# An antibody Fv against a gammaproteobacterial HIT family protein

The site on this HIT family protein, from Gammaproteobacteria, mixes acidic and basic side chains with nonpolar ones, mostly on loops. A binder has to cover the nonpolar surface without stranding the charges and backbone groups beside it. All structures and binding changes here come from computation, with no laboratory measurement.

Target sequence: MSVKLHPQLQADTYTLGQICDCTLLLHKNALIPWFILVPDTNENEIFKLTANHQAQINNATNQLAHFVESHFKTDKLNIATIGNIVAQLHIHIIGRFTDDFCWPAPVWGQADFAEYKEQDLLSIKQTLIDNKLIFI

Starting Fv: VH: QVQLQQPGTELVKPGASVKLSCKASGYTFTNYGIHWVKQRPGQGLEWIGHIDPDDGETNYNEKFKRMATLTVDKSSSTAYMQLSSLTSEDSAVYYCARSRNTILDYFNYWGQGTSVTVSS VL: EIQMTQTTSSLSASLGDRVTISCRASQDISDYLNWYQQKPDGTVKLLIYYASILRSGVPSRFSGSGSGTDYSLTISNLEQEDIATYFCQQYDDDLLTFGGGTKLEIK

Structure prediction before any mutation:
């Protein structure tokens, strides 16, 4: 963990490890594959970063997106930055299915929640390690 | 439209085998698991097993492991279940059902079922 | 294996009634429970997953509740098309198991 996470990000997620220079998080809601990248920066906006740092974040985003699509067999990805509640820069990478719990709406503001089984959480983390996408 | 098409009926003799088909359409076949479920007349549902169409990996209910074999044909988007050494206790409706390759195991689409009758 | 019990095998109710169908697991299944509807023609549909989440397109008169070992499906304002057999199913274990079903009839 190279960057200090905002308390709300810590509370809402499991920390999976590092991907490139980003901290990789998994949102606790098991209804949808919902990953979050947190770049190592004090800036709150992507456009304020150096071009090289933006390219590194884009590379991490693309690597994670390929994993999410192939592992979860998603119909669509949603990739976004919001930051209205948690200002710390974080990028959402969300696997979507045409029959998911809130399709076609974005996942924000949805009350439905399911917990991960611990074995499923461990399996996701191990798969990321085996594919050499994350370091502990 | 997601559809799982199954033949309506199969008549077989005791001791014979049958190969049941489940033809998928309206989605990417290799992205979703296929499960098989047995229902005897007037009775509940029993899970037989599942197959991942992408790599052919199977998981069986131990109760059915000796008589059921699950396979897929990716080129025709068709799942198969072979039932062997049939007895009258195997007379039932057999459903195929689709699951998501996700964290939650539910069967969001079902075939119409194939009625298998084992009689001499 | 996790046993799923629906003690009521058959239920008669009138149109407009509120009915509750019970399902009990032999151990805590942590809300890993689904409800299915089987129509008289054999057609099966998913109604509810994760104990209480309504599948998109299912009428809001259906609801699921419960926790631990005890779960319920409630149908408010019963309609003619609700004539069916209802099954619970757990997925807490790799061996998926179903309840015995509750057949709902309109009197």
């Amino acid at each position: 963990m190279s960057v200090k996470l905002h308390p709300q990000l810590q509370a809402d997620t499991y920390t999976l490890g590092q991907i490139c220079d980003c901290t990789l998080l998994l949102h606790k809601n098991a209804l949808i594959p919902w990953f979050i990248l947190v770049p190592d920066t004090n800036e709150n906006e992507i456009f304020k970063l150096t071009a090289n740092h933006q390219a590194q974040i884009n590379n991490a985003t693309n690597q994670l997106a390929h994993f999410v699509e192939s592992h979860f067999k998603t119909d669509k990805l949603n990739i976004a930055t919001i930051g209205n509640i948690v200002a710390q820069l974080h990028i959402h990478i969300i696997g979507r299915f045409t029959d998911d719990f809130c399709w076609p709406a974005p996942v924000w503001g949805q009350a439905d929640f399911a917990e991960y089984k611990e074995q499923d959480l461990l399996s996701i983390k191990q798969t990321l390690i085996d594919n050499k996408l994350i370091f502990i | 439209q997601v559809q799982l098409q199954q033949p309506g009926t199969e008549l077989v003799k005791p001791g014979a085998s049958v190969k049941l088909s489940c033809k998928a359409s309206g989605y990417t076949f290799t992205n979703y698991g296929i499960h098989w479920v047995k229902q005897r007349p007037g009775q509940g549902l029993e899970w037989i097993g599942h197959i991942d169409p992408d790599d052919g990996e199977t998981n069986y209910n131990e109760k059915f492991k000796r008589m059921a074999t699950l396979t897929v044909d990716k080129s025709s988007s068709t799942a198969y279940m072979q039932l062997s050494s049939l007895t009258s206790e195997d007379s039932a409706v057999y459903y195929c059902a689709r699951s998501r390759n996700t964290i939650l195991d539910y069967f969001n689409y079902w075939g119409q079922g194939t009625s298998v009758t084992v009689s001499s | 294996e996790i046993q799923m019990t629906q003690t009521t095998s058959s239920l008669s109710a009138s149109l407009g009634d509120r009915v509750t169908i019970s399902c009990r697991a032999s151990q805590d299944i942590s809300d890993y429970l689904n409800w299915y509807q089987q129509k008289p023609d054999g057609t099966v549909k998913l109604l509810i997953y994760y104990a209480s989440i309504l599948r998109s397109g299912v009428p809001s008169r259906f609801s699921g509740s419960g926790s631990g070992t005890d779960y319920s499906l409630t149908i408010s304002n019963l309609e003619q098309e609700d004539i069916a057999t209802y099954f619970c199913q757990q997925y807490d274990d790799d061996l998926l198991t179903f309840g015995g079903g509750t057949k709902l009839e309109i009197k």

Binder residues carry H: for the heavy chain or L: for the light chain, and unprefixed residues belong to the target. Numbering is sequential along each chain. Each trial mutates the working design, the best so far, and is compared with it.

## The E115 and K73 loops

Trial 1 is H:Y109N + L:Y50R. H:Y109 grazes D99, while L:Y50, in CDR-L2, packs against F113 and A114 and hydrogen-bonds to the E115 backbone. The pair leaves a weaker predicted binder. Arginine keeps the A114 and E115 contacts but loses F113, and H:N109 has no steady partner. Lost aromatic packing may be responsible.

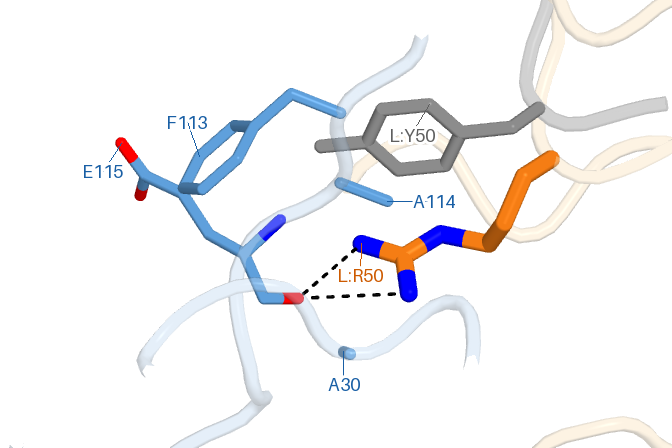
L:Y50R near F113, A114 and E115, with the old side chain gray, the new one orange and target residues blue. These views use one predicted model apiece and draw its polar contacts as dashes; only those that persist from model to model count as bonds in the text.

Trial 2 is H:N31D + L:Y50S, changing the same tyrosine and a CDR-H1 residue that rests on K73. The computed verdict is destabilizing for binding. H:D31 forms a salt bridge with K73, but H:D54 loses its own. Serine only brushes L31 and A114 and is probably too short to replace the ring.

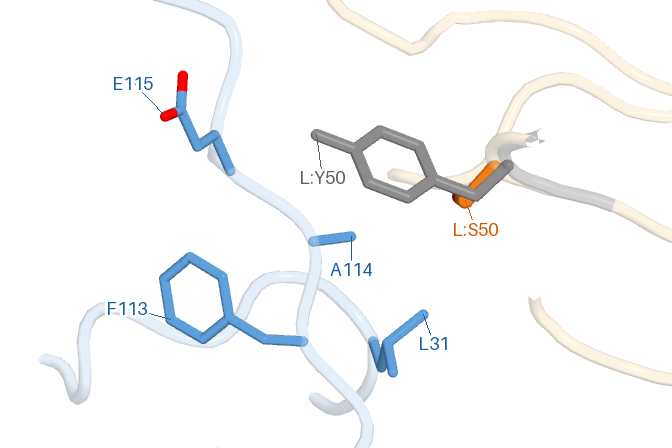
L:Y50S with L31, F113, A114 and E115.

Trial 3 is H:N31Y + H:R100H. H:N31 touches K73, and H:R100, in CDR-H3, packs on F97 and D99, holding the latter by a salt bridge and a backbone hydrogen bond. Carrying both mutations, the binder is impaired in predicted binding. H:Y31 still touches K73. Histidine keeps the packing and hydrogen-bonds to D99, but this mostly neutral side chain loses the salt bridge, a likely cost.

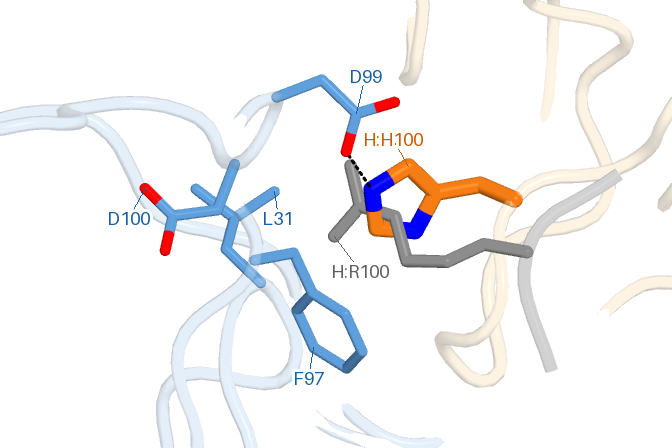
H:R100H with F97, D99 and D100.

Trial 4, H:N31Y + H:N101S, repeats the change beside K73 and replaces an asparagine that skims H71, F72 and K73. Relative to the working design, the modelled association is about the same. H:Y31 packs on K73 and H:S101 grazes F72. The tolerance of tyrosine here points to H:R100H as the liability in trial 3.

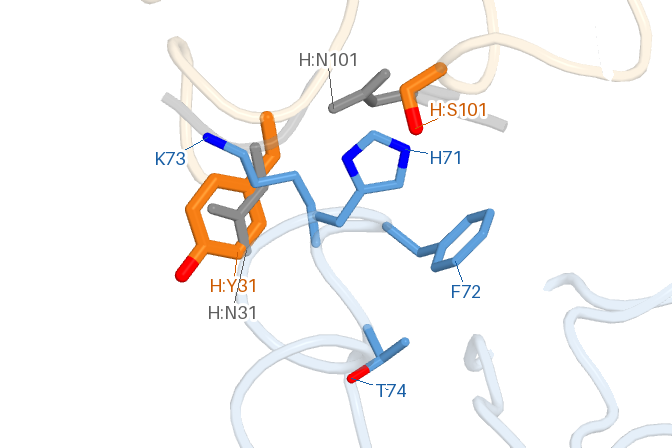
H:N31Y + H:N101S with H71, F72, K73 and T74.

## The CDR-H3 face

Trial 5 is H:L104I, at a leucine that packs on L31. The mutant is classed as affinity-enhancing in the prediction and becomes the working design. Isoleucine contacts A30 and A114 as well as L31, and L:D92 gains a salt bridge to K117, although some backbone hydrogen bonds disappear. Branching nearer the backbone seems to fit this nonpolar patch better.

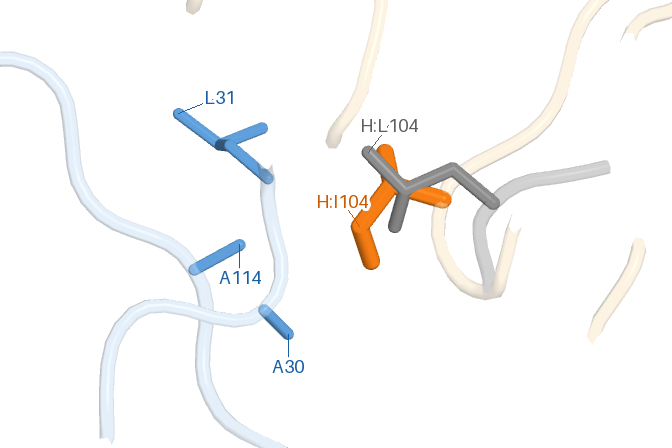
H:L104I with A30, L31 and A114.

Trial 6 is H:N101H, where asparagine lightly touches F72 and K73. It probably makes no difference to predicted binding. Histidine packs against both residues, so more contact here brings no evident benefit, and the mutation is not kept.

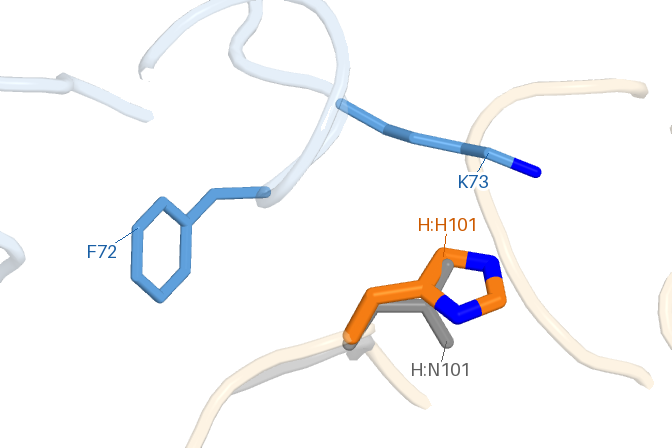
H:N101H with F72 and K73.

Trial 7 is H:D105Q + H:N108S. H:D105 has no steady target contact, and H:N108 hydrogen-bonds to D99. The pair leaves a stronger predicted binder and is carried forward. Serine keeps the hydrogen bond and also packs on D99, while H:N31 gains bonds to the K73 and T74 backbone. H:Q105 makes no steady contact, though removing a negative charge may suit this acidic site. Neither mutation can be credited alone.

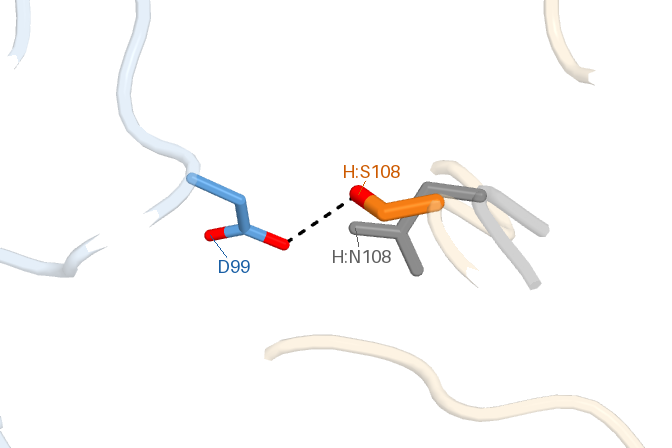
H:N108S with D99.

Trial 8 is H:Y32R + H:D52Y + H:R100L + H:N101I. H:Y32 hydrogen-bonds to D75 and packs on it and F97, H:D52 pairs with K73, H:R100 pairs with D99, and H:N101 bonds to the H71 backbone. The computed verdict is destabilizing for binding. H:R32 forms a salt bridge to D75 and H:I101 packs on K73, but H:Y52 loses contact and H:L100 offers only packing. The lost charge pairs plausibly outweigh the gains.

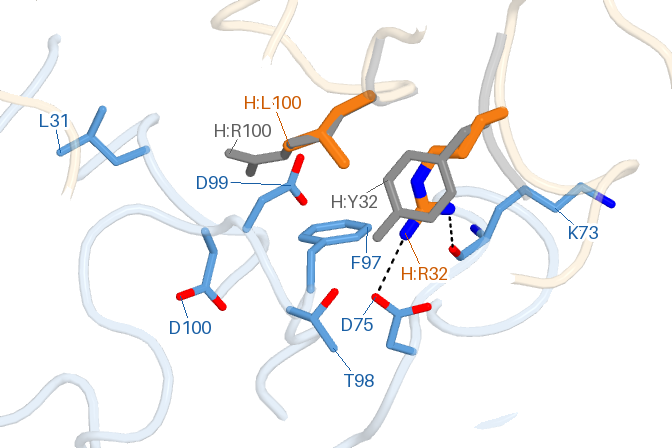
H:Y32R + H:R100L with K73, D75, F97 and D99.

Trial 9 is H:N31D + H:R100F + H:T102A + H:I104F. In order, the old residues bond to the K73 and T74 backbone, pair with D99, pack on F97, and cover A30, L31 and A114. Carrying these mutations, the binder is severely impaired in predicted binding. H:D31 pairs with K73, but H:F100 loses the salt bridge and F97, H:A102 loses contact, and H:F104 misses A114. Uncovering F97 while unpairing the charge at H:100 probably compounds the damage.

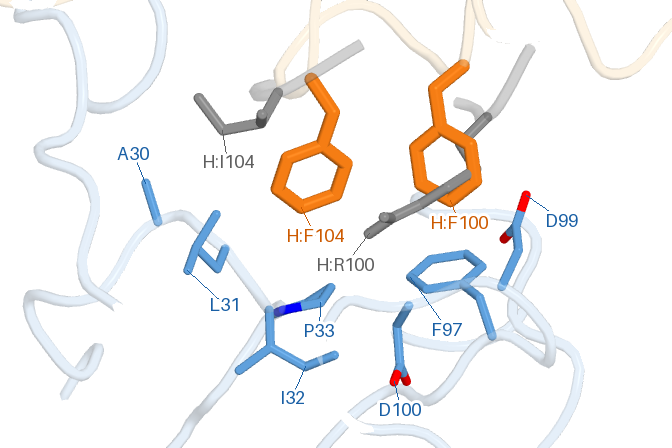
H:I104F + H:R100F with A30, L31, F97 and D99.

## The light-chain edge and the D99 loop

Trial 10 is L:Y91F, at a CDR-L3 tyrosine with no steady target contact in the working design. Its removal of a hydroxyl does not appreciably alter the modelled association. Phenylalanine also lacks a steady partner, suggesting that the hydroxyl contributes little, and the working design stands.

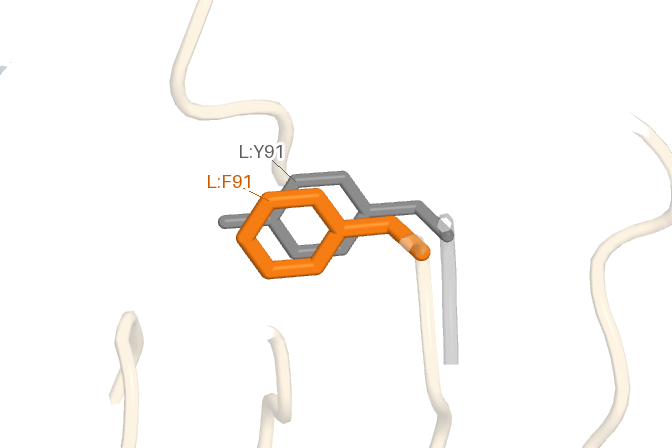
L:Y91F, with no target residue close enough to draw.

Trial 11 is H:R100L + H:Y106P + L:Y49H + L:Y50I. H:R100 engages F97, D99 and D100, H:Y106 bonds to the D99 backbone, framework residue L:Y49 grazes L31 and F101, and L:Y50 contacts A114 and the E115 backbone. The predicted classification is strongly affinity-reducing. H:L100 and L:I50 only pack, on D99 and A114 respectively, H:P106 loses contact, and L:H49 remains marginal. Both chains give up polar anchors, which probably explains the large drop.

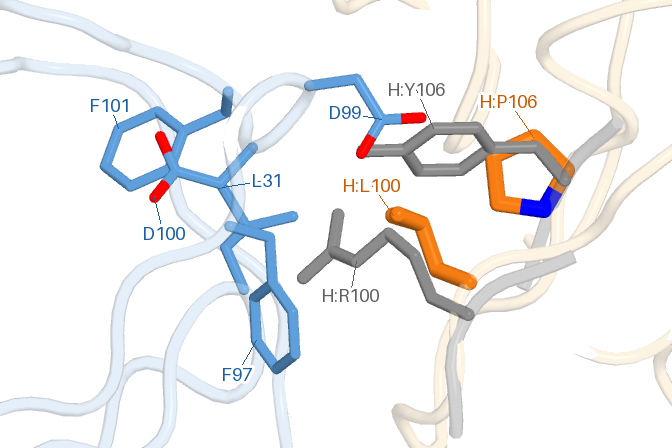
H:R100L + H:Y106P with F97, D99, D100 and F101.

Trial 12 is H:R100T + H:T102R. Both old residues pack on F97, and the arginine also pairs with D99. The exchange probably makes no difference to predicted binding and is not kept. H:T100 scarcely reaches D99, but H:R102 takes over the salt bridge and packs on F97 and D100. The target apparently accepts this arginine from either position.

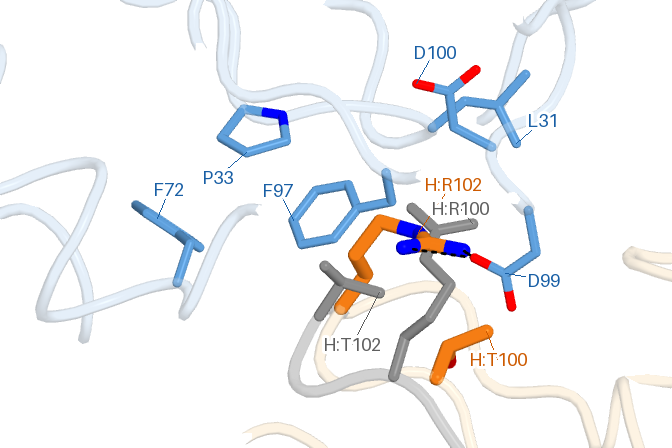
H:T102R + H:R100T with F97, D99 and D100.

Trial 13 is H:T102H + L:Y50I, replacing a contact with F97 and the tyrosine against A114 and E115. The pair leaves a weaker predicted binder. Histidine finds no steady partner, and isoleucine keeps A114 but has no hydroxyl to offer the E115 backbone. Either loss could account for the result.

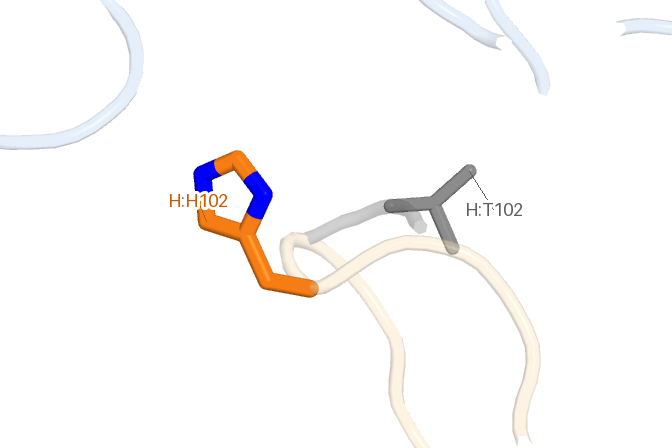
H:T102H, with the old binder laid onto the new pose and no target residue close enough to draw.

Trial 14 is L:D93S, at a CDR-L3 residue without steady target contact. The computed verdict is neutral for binding. Serine likewise stays clear of the target, so charge here seems unimportant, and the working design is unchanged.

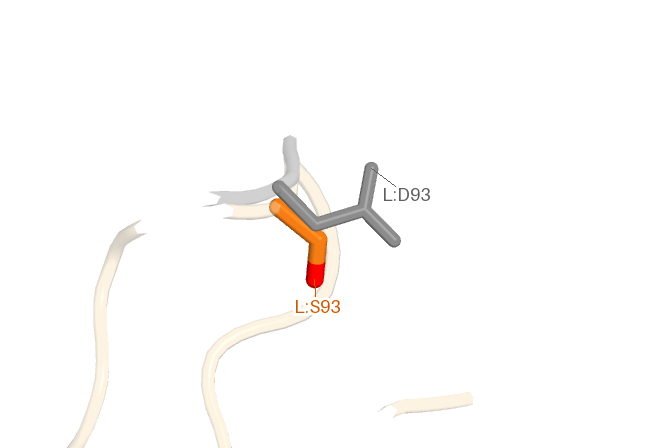
L:D93S, with no target residue close enough to draw.

## The F97 and K117 surfaces

Trial 15 is H:Y32F + H:T102L + H:I103P + L:D92Y. H:Y32 engages D75 and F97, H:T102 packs on F97, H:I103 packs on Y116 and D120, and L:D92 pairs with K117. Carrying these mutations, the binder is improved in predicted binding and becomes the working design.

H:L102 now spans F72 and F97, H:P103 preserves the isoleucine's contacts, and L:Y92 packs on K117 and bonds to it through the backbone. H:F32 releases D75, which H:R100 picks up in an additional salt bridge. Wider nonpolar coverage and a stiffer loop may both help, but no mutation is isolated.

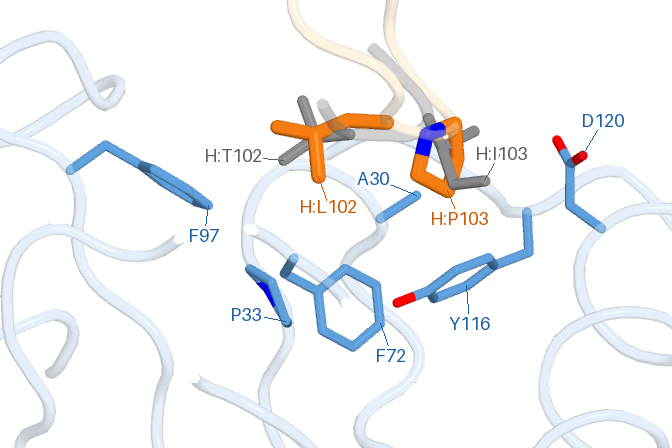
H:I103P + H:T102L with F72, F97, Y116 and D120.

Trial 16 is H:R100K + L:Y49Q. The arginine bridges D75 and D99 and packs on F97, while the tyrosine grazes L31 and F101. Relative to the working design, the pair weakens the modelled association. L:Q49 keeps the faint contacts. Lysine keeps F97 and bonds to the K73 backbone but loses both salt bridges, although H:R98 now pairs with D99. Arginine's broad guanidinium group seems better suited to spanning the aspartates.

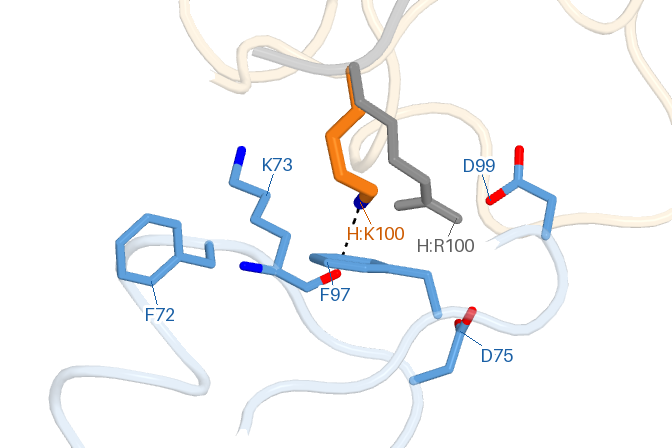
H:R100K with K73, D75, F97 and D99.

Trial 17 is H:R98G + H:Y106F + L:Y32L + L:Y49N. The heavy-chain residues skim D99, and L:Y49 skims L31 and F101. L:Y32, in CDR-L1, packs on K117 and bonds to the E115 and K117 backbone. The predicted classification is affinity-reducing. H:G98 loses contact, and H:F106 and L:N49 remain peripheral. L:L32 retains the packing without the hydrogen bonds, plausibly the main cost, and L:Y92 no longer packs on K117.

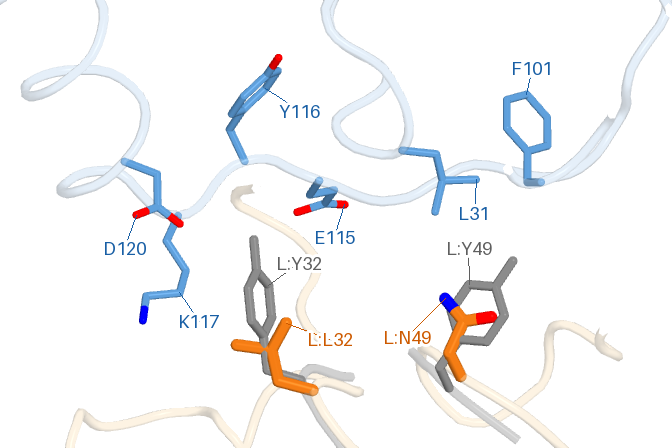
L:Y32L + L:Y49N with L31, F101, E115 and K117.

## What the target wants

The best design is that of trial 15, carrying H:Y32F + H:T102L + H:I103P + H:L104I + H:D105Q + H:N108S + L:D92Y. Its modelled interface is confident, and its predicted binding is far better than that of the start.

Final Fv: VH: QVQLQQPGTELVKPGASVKLSCKASGYTFTNFGIHWVKQRPGQGLEWIGHIDPDDGETNYNEKFKRMATLTVDKSSSTAYMQLSSLTSEDSAVYYCARSRNLPIQYFSYWGQGTSVTVSS VL: EIQMTQTTSSLSASLGDRVTISCRASQDISDYLNWYQQKPDGTVKLLIYYASILRSGVPSRFSGSGSGTDYSLTISNLEQEDIATYFCQQYYDDLLTFGGGTKLEIK

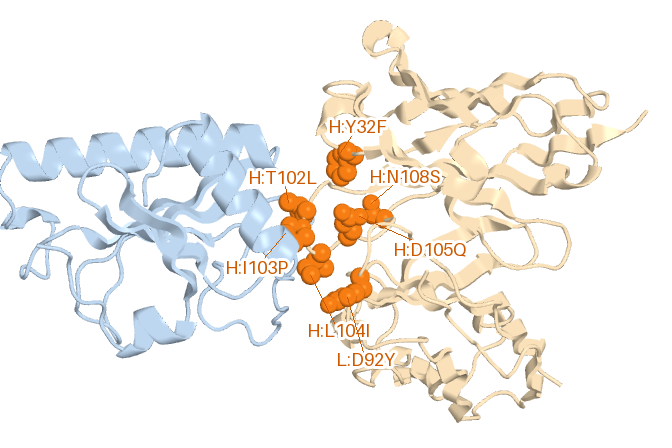
The final complex, with the target pale blue, the binder pale orange and side chains that differ from the start as orange spheres.

The predictions favor a CDR-H3 that combines arginine with compact nonpolar side chains. H:R100 pairs with D75 and D99, H:L102 covers F72 and F97, H:P103 meets Y116 and D120, and H:I104 fits A30, L31 and A114. Only the isoleucine's benefit is established in isolation. Light-chain tyrosines at L:32, L:50 and L:92 line the stretch from A114 to K117, combining packing with hydrogen bonds to its backbone. H:D54 supplies an acid for K73, and L:I53 packs on L31 and D112.

The tested changes at H:101, L:91 and L:93 offer little when the rest of the interface is preserved. The predictions disfavor designs that drop H:R100 without another arginine at H:102, that replace L:Y50 or L:Y32, or that uncover F97, although these liabilities all appear in combination with other mutations.